Fitting a nanobody to a lipocalin surface

Covering an oily patch on a protein releases water, but any polar group buried along with it loses its hydrogen-bond partners. A binder must balance the two on this target, a protein with a lipocalin/cytosolic fatty-acid binding domain, where aromatic and aliphatic side chains lie near charged ones. Every structure and outcome here is a prediction from modeled complexes, not a measurement.

The target sequence: MTSTEMKAVKGLDLERYMGRWYEIASFPSRFQPKDGVDTRATYTLNPDGTVHVLNETWNGGKRGFIQGSAYKADPKSDEAKLKVKFFVPPFLPVIPVTGDYWVLYIDPEYQHAVIGQPSRSYLWILSRTAHMEEETYKQLVEKAVEEGYDVSKLHKTPQSDTPPESNTAPDDTKGVWWLKSIFGK

The starting nanobody: QVQLQQSGGGLVQAGGSLRLSCAASGRTFSILAMGWFRQAPGKEREFVGGILFIMGPTTYADSVRGRFTISRDDAKATVYLQMNSLKPEDTAVYYCATSNWITDDSDADDLAIWGQGTQVTVSS

Predicted structure:
Amino acid sequence: MTSTEMKAVKGLDLERYMGRWYEIASFPSRFQPKDGVDTRATYTLNPDGTVHVLNETWNGGKRGFIQGSAYKADPKSDEAKLKVKFFVPPFLPVIPVTGDYWVLYIDPEYQHAVIGQPSRSYLWILSRTAHMEEETYKQLVEKAVEEGYDVSKLHKTPQSDTPPESNTAPDDTKGVWWLKSIFGK
Amino acid sequence: QVQLQQSGGGLVQAGGSLRLSCAASGRTFSILAMGWFRQAPGKEREFVGGILFIMGPTTYADSVRGRFTISRDDAKATVYLQMNSLKPEDTAVYYCATSNWITDDSDADDLAIWGQGTQVTVSS
């Protein structure tokens, strides 16, 4: 068979996958903070089986963040192929901008992950810790190459020795948390 | 701060195509997303489609899905709206807008910057 079809891992234990993941590397963009540091994601399982997504980055000491909701693209499949809805102010209070989130690799201890999507326009190397040993990094990059990525575009994300502690999101279950932040909360 | 410059509108016959451009300058690294809106005469402004730069998803209003496509050129800090199979109902002024990263001290007015608008006219 050809190597052009991207394969997601099967049998991902979603509960074990929850928690914080630090971005070790990703594809850069002129539309993303170049001096963004300590970029990370926090995933929390909701009572309805969906996943609350909090993405954070720091630029010039200021925390920037976005929230979303993730769910299995096909509930009957055991493939780790998720859809992520993001809520993007101020276009509307709730604009569901949905993206693909495919877990391409997860180690047996759930400490390191490679995330991509079918277009191969986006790639993330994630870790439970803010720093990754070079040998482990090379192994994860090889996983991306096996899935057809051009990894020459990867840039390592700066991570502080002591990452910021606060990750409190506004109290909101449907992704309109920014309204409270903007209108006096 | 960010400035947006739009281009690419005009007059086109039904069934034709146009590509709109929205070029960002200034602090483009603060942009989280860009969207397209349109306002026809006598109607309210409506969402057309948008792109989120983190993870890269796009979304479209039902009335344009399958006909319009958003793309980006990161080197030029530019987002495009490719409009195919145009109909007279697509006649409107088209606006691009940004959404900036939310910070703990953001105001509503700090979150969006709008382009100047570009006329698109589709004749039958």

Residues are numbered sequentially along each chain, not by an antibody scheme. Each candidate is made from the best design so far, the parent, and is compared with it. Changes are always in the binder, mostly in its binding loops, the CDRs.

The first candidate has leucine in place of Met55, alanine in place of Ser99 and aspartate in place of Ser106. Met55 rests against the target's Val84, Phe86, Tyr101 and Trp124, Ser99 touches its Phe91 and hydrogen-bonds to its Pro89 backbone, and Ser106 grazes its Ile182. Think of the trio as a predicted downgrade to binding. No reliable pose emerges, so the cause cannot be traced.

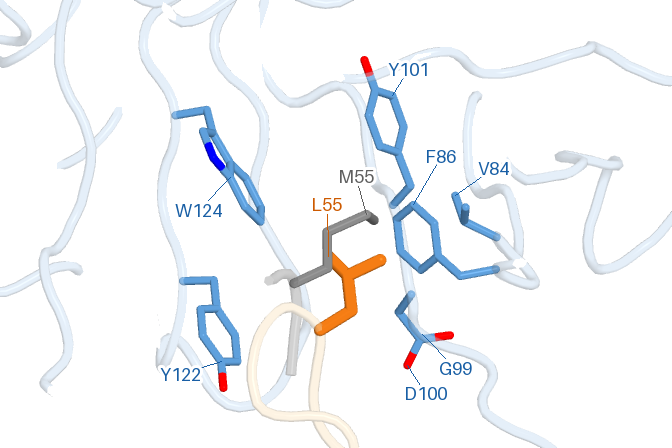
Leucine in place of Met55 near the target's Val84, Phe86, Tyr101 and Trp124, with the old side chain gray, the new one orange and target residues blue. Only one of the repeated predictions is pictured each time, with dashes for its possible hydrogen bonds; the discussion ignores those that don't recur across predictions.

Next come serine in place of Thr59, tyrosine in place of Ala97 and glutamate in place of Asp104. Thr59 only brushes target residues Ile95 to Val97, Ala97 skims Phe91, and Asp104 forms a salt bridge with Arg63. The model suggests that these changes leave affinity higher than before, and this becomes the parent. The pose shifts. Ser59 hydrogen-bonds to the target's Pro96 backbone, while Tyr97 bonds to its Pro93 backbone and lies against Pro93 and Ile95. Glu104 gives up the salt bridge but pairs backbones with Arg63, and the binder's Ser99 loses its earlier contacts. A closer fit to the target's proline-rich loop may explain the gain, though no single change can be credited.

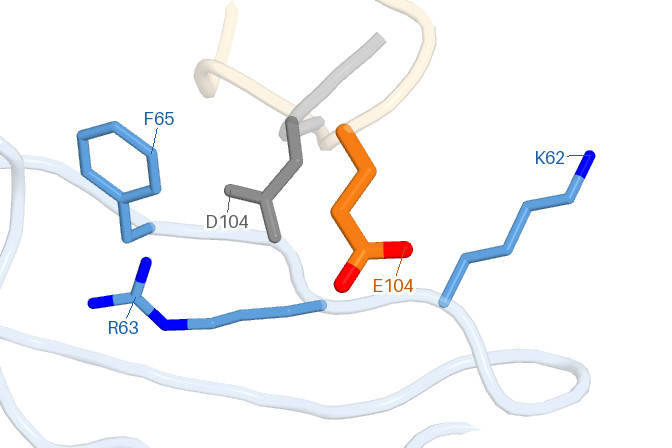
Glutamate in place of Asp104, with the target's Lys62, Arg63 and Phe65.

Another candidate carries lysine in place of Tyr97, phenylalanine in place of Ser99 and methionine in place of Ile102. Tyr97 holds the target's loop, Ser99 now just reaches its Val88, and Ile102 touches and pairs backbones with its Phe65. This binder is predicted to underperform the parent by far, and its placement is uncertain. A charge beside a nonpolar loop could be costly, but all three changes are suspects.

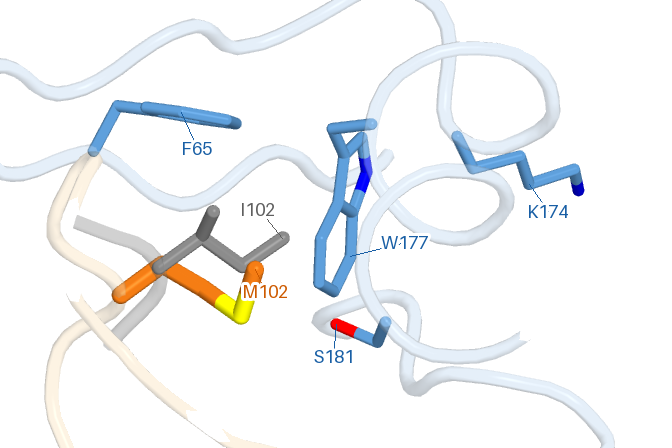
Methionine in place of Ile102, with the target's Phe65, Trp177 and Ser181.

Leucine in place of Ile102 alters only the branching of the side chain against the target's Phe65. When it is modeled, the complex is strongly destabilized. Leucine keeps the Phe65 contacts and adds Pro90 and Trp177, yet the binder's Phe29, Leu32 and Trp101 each lose a contact. Isoleucine, which branches next to the backbone, may better hold CDR3 in shape.

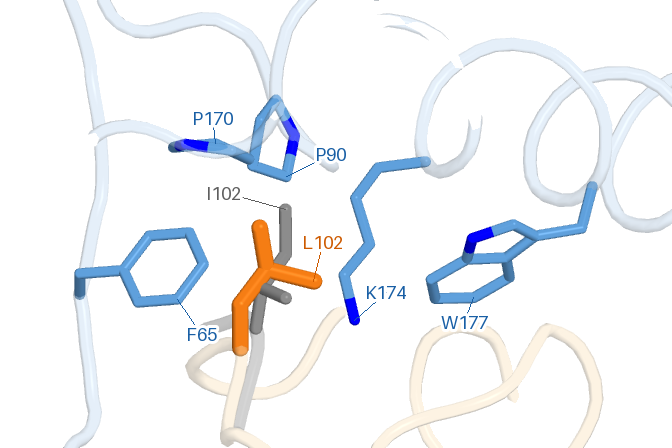
Leucine in place of Ile102, with the target's Phe65, Pro90 and Trp177.

Asparagine in place of Tyr97 puts a small amide where a ring meets the target's Pro93 and Ile95. The prediction flags a possible large loss of affinity. No dependable pose is found, but asparagine probably lacks the reach and surface to stand in for tyrosine.

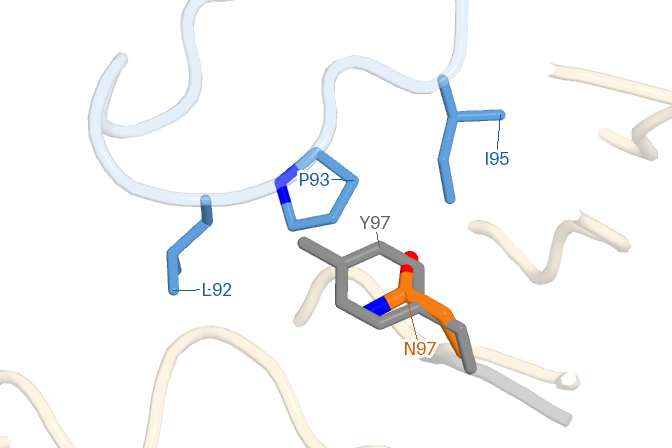
Asparagine in place of Tyr97, with the target's Leu92, Pro93 and Ile95.

Leucine in place of Ile54 reshapes a CDR2 side chain resting on the target's Phe86. Predicted binding strength seems far lower than the parent's. The model cannot place this binder with confidence, though the result hints that shape matters here beyond hydrophobicity.

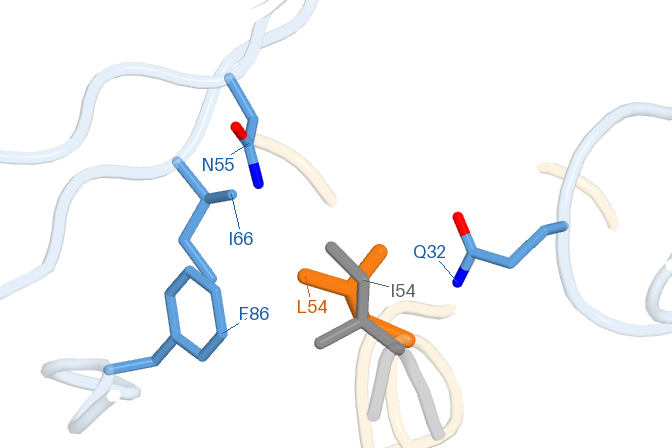
Leucine in place of Ile54, with the target's Ile66 and Phe86.

Isoleucine in place of Gly56 adds bulk where the binder skims the target's Tyr122. Think of it as a steep downgrade in predicted binding, with no settled pose. There may be no room for a side chain, or CDR2 may need backbone angles that glycine adopts easily.

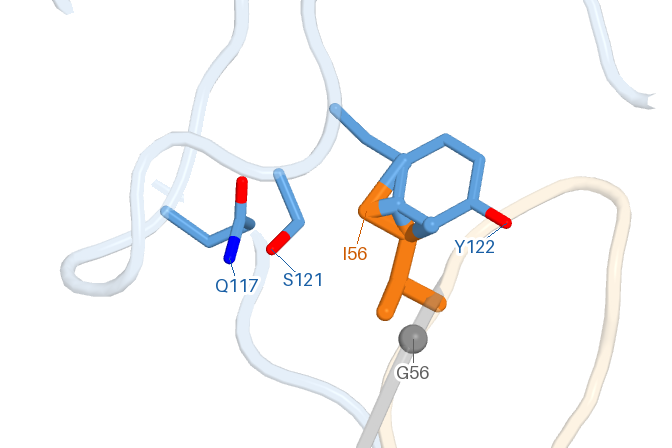
Isoleucine in place of Gly56, with the target's Gln117, Ser121 and Tyr122.

Methionine in place of Tyr97 offers a flexible, nonpolar chain where the ring meets the target's Pro93 and Ile95. The model suggests that it leaves affinity much lower than before. Methionine still touches Ile95 but loses both the packing and the hydrogen bond at Pro93. Taken with the asparagine result, this suggests that the position needs ring and hydroxyl together.

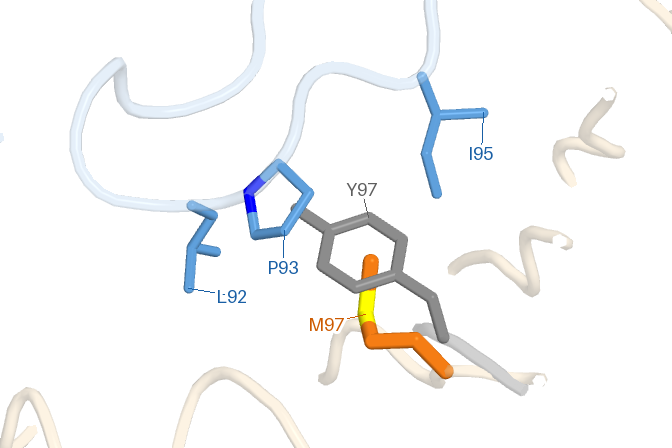
Methionine in place of Tyr97, with the target's Leu92, Pro93 and Ile95.

Proline in place of Leu111 changes a CDR3 residue in only faint contact with the target's Pro89 and Leu92. This binder is expected to fall far short of the parent, and it has no reliable pose. Such faint contacts do not explain the drop, but proline's constrained backbone may distort CDR3.

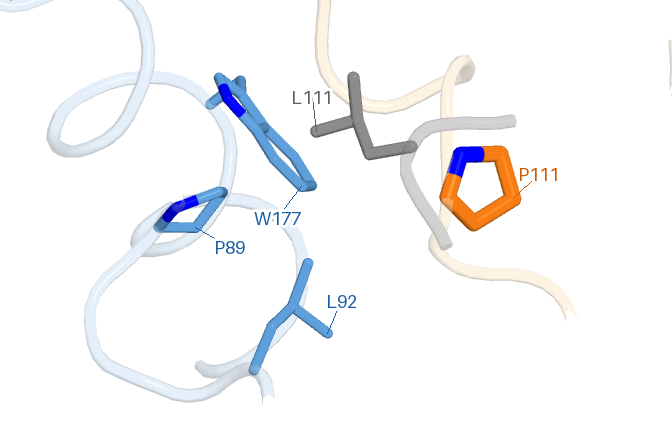
Proline in place of Leu111, laid onto the parent's pose, with the target's Pro89, Leu92 and Trp177.

One candidate combines isoleucine in place of Leu52, isoleucine in place of Pro57 and threonine in place of Ser59. All three old residues touch the target's Val97. Leu52 also meets its Phe86, Pro57 meets its Gly99, and Ser59 bonds to its Pro96 backbone. The modeled complex is greatly destabilized, and its arrangement is uncertain. Three side chains that branch near the backbone may crowd CDR2, but their effects cannot be separated.

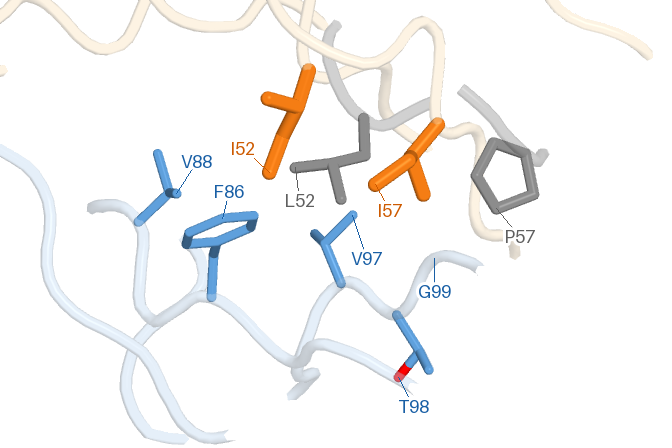
Isoleucine in place of both Leu52 and Pro57, with the target's Phe86, Val97 and Gly99.

Asparagine in place of Pro57 brings an amide to a position lying against the target's Val97 and Gly99. The prediction flags a possible affinity gain, and this becomes the parent. Asn57 fits against the target's Thr98 and Gly99 and hydrogen-bonds to both the backbone and side chain of Asp100, while the binder's Ile102 picks up Trp177. The likely benefit is that asparagine satisfies polar groups to which proline cannot donate a hydrogen bond.

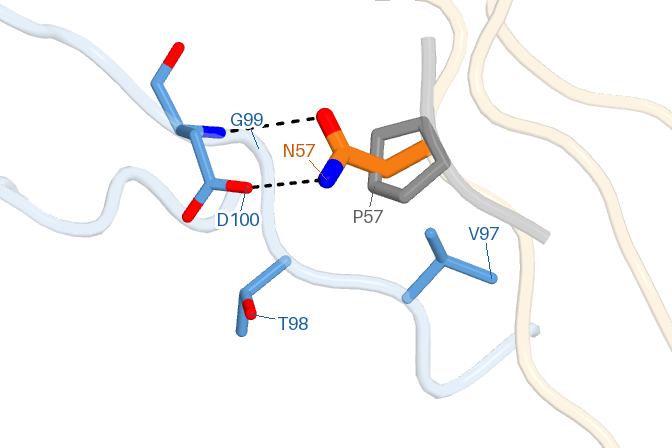
Asparagine in place of Pro57, with the target's Val97, Thr98, Gly99 and Asp100.

Tyrosine in place of Asp105 removes the charge that forms a salt bridge with the target's Lys62. Computed binding strength seems lower than the parent's. The ring still lies along Lys62, but the salt bridge is gone and the binder's Glu104 loses touch with that lysine. Packing apparently does not repay the lost charge pair.

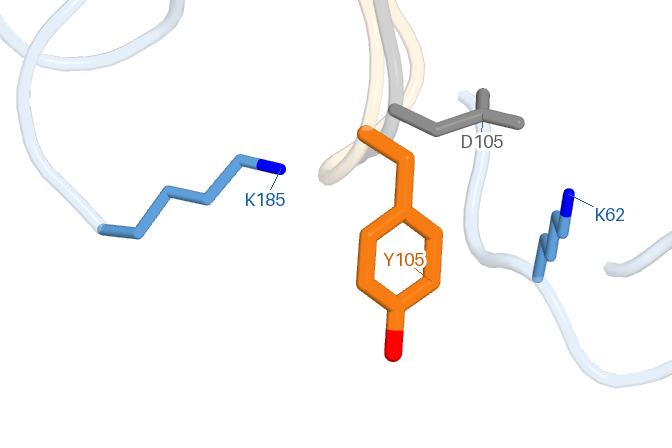
Tyrosine in place of Asp105, with the target's Lys62 and Lys185.

Valine in place of Ser59 removes the hydroxyl at the position that bonds to the target's Pro96 backbone. Think of this as a step down in predicted binding. Valine rests on Pro96 and Val97 without a hydrogen bond, which suggests that a small polar group is worth more here than extra carbon.

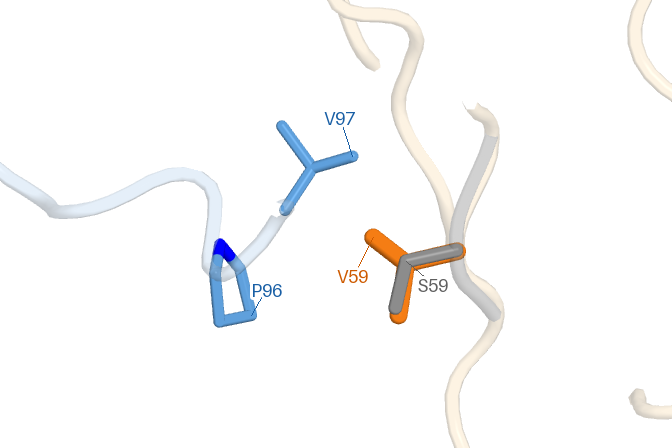
Valine in place of Ser59, with the target's Pro96 and Val97.

Serine in place of Phe29, glycine in place of Met55 and proline in place of Asn57 arrive together. Phe29 touches the target's Asn59, Met55 lies on its Val84, Gly99 and Tyr101, and Asn57 bonds to its Asp100. The model puts affinity far lower than before. Ser29 and Gly55 make only glancing contacts, and Pro57 touches Val97 with no bonds to Asp100. Lost packing and lost hydrogen bonds probably both contribute.

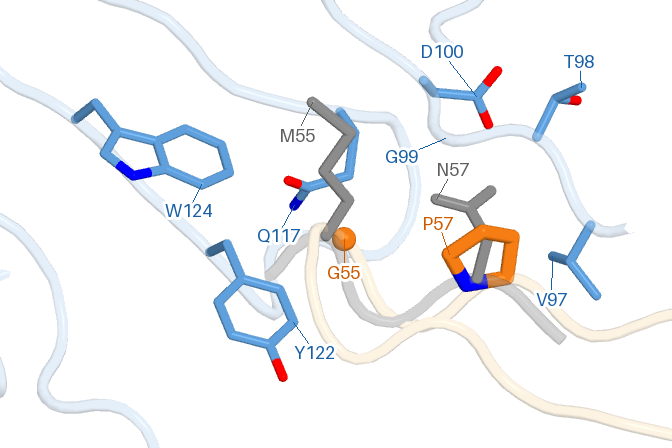
Glycine in place of Met55 and proline in place of Asn57, with the target's Val97, Asp100, Tyr122 and Trp124.

Asparagine in place of Ser99 lengthens a side chain that hardly reaches the target's Val88 and Ile95. This binder is predicted to outperform the parent and takes over that role. Asn99 settles against both residues and hydrogen-bonds to the backbone of Pro93 and Ile95. Its amide seems long enough to reach polar groups in this otherwise oily loop.

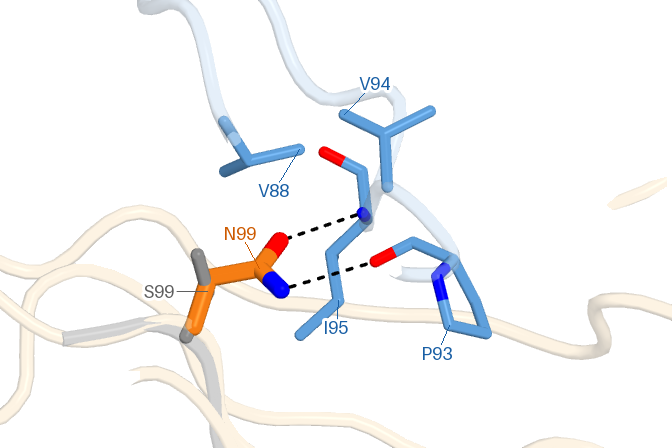
Asparagine in place of Ser99, with the target's Val88, Pro93, Val94 and Ile95.

Glycine in place of Thr58 strips a side chain that only grazes the target's Val97. When this is modeled, the complex is destabilized. Gly58 makes no lasting contact. The binder's Leu52 and Met55 gain backbone hydrogen bonds, but Asn57 loses its packing and its bond to the target's Asp100 backbone. Threonine may serve to steady its neighbor.

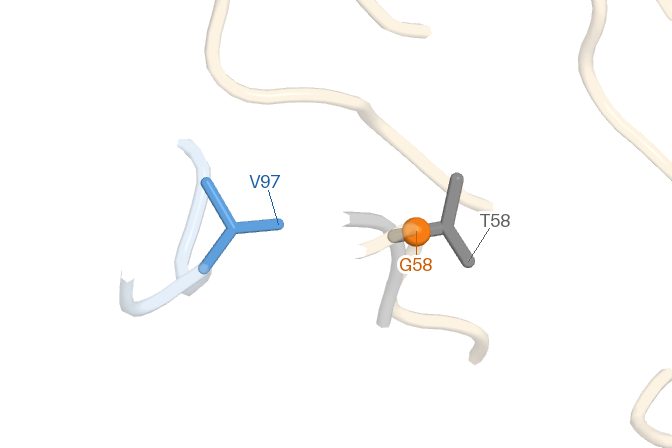
Glycine in place of Thr58, with the target's Val97.

Tyrosine in place of the binder's Thr98 enlarges a residue that just brushes the target's Ile95. The prediction flags a possible affinity loss. The ring finds no steady partner, and although some contacts form elsewhere, the binder's Asn99 loses its bonds to the Pro93 and Ile95 backbone. Again the cost seems to fall on a neighbor.

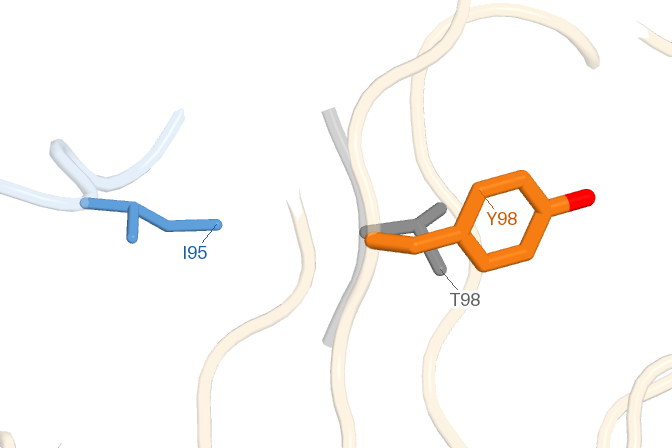
Tyrosine in place of the binder's Thr98, with the target's Ile95.

The best design overall carries asparagine in place of Pro57, serine in place of Thr59, tyrosine in place of Ala97, asparagine in place of Ser99 and glutamate in place of Asp104. It is predicted to bind far better than the starting nanobody, with a confidently modeled interface.

Its sequence: QVQLQQSGGGLVQAGGSLRLSCAASGRTFSILAMGWFRQAPGKEREFVGGILFIMGNTSYADSVRGRFTISRDDAKATVYLQMNSLKPEDTAVYYCYTNNWITEDSDADDLAIWGQGTQVTVSS

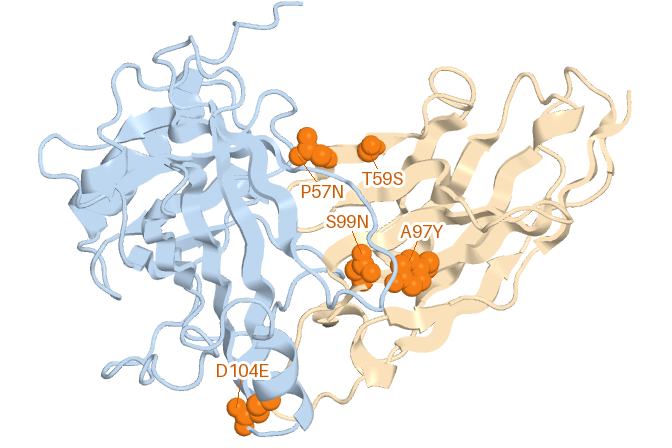
The whole final complex, with the target pale blue, the binder pale orange and the side chains that differ from the start as orange spheres.

The predictions favor a binder that covers this target's nonpolar surface while hydrogen-bonding to its exposed backbone. Along the target's loop from Pro93 to Val97, that means a ring with a hydroxyl at binder position 97, an amide at 99 and a small hydroxyl side chain at 59. An amide at 57 suits the target's Asp100, and a negative charge at 105 suits its Lys62. The binder's Leu52, Ile54 and Met55 supply hydrophobic packing around the target's Phe86, while Trp101 and Ile102 cover its Phe65.

The predictions disfavor trading these polar contacts for packing alone, or replacing isoleucine with leucine at 54 or 102. They also argue against bulk at 56 or 98, glycine at 58 and proline at 111, positions that hardly touch the target but may shape the loops that do.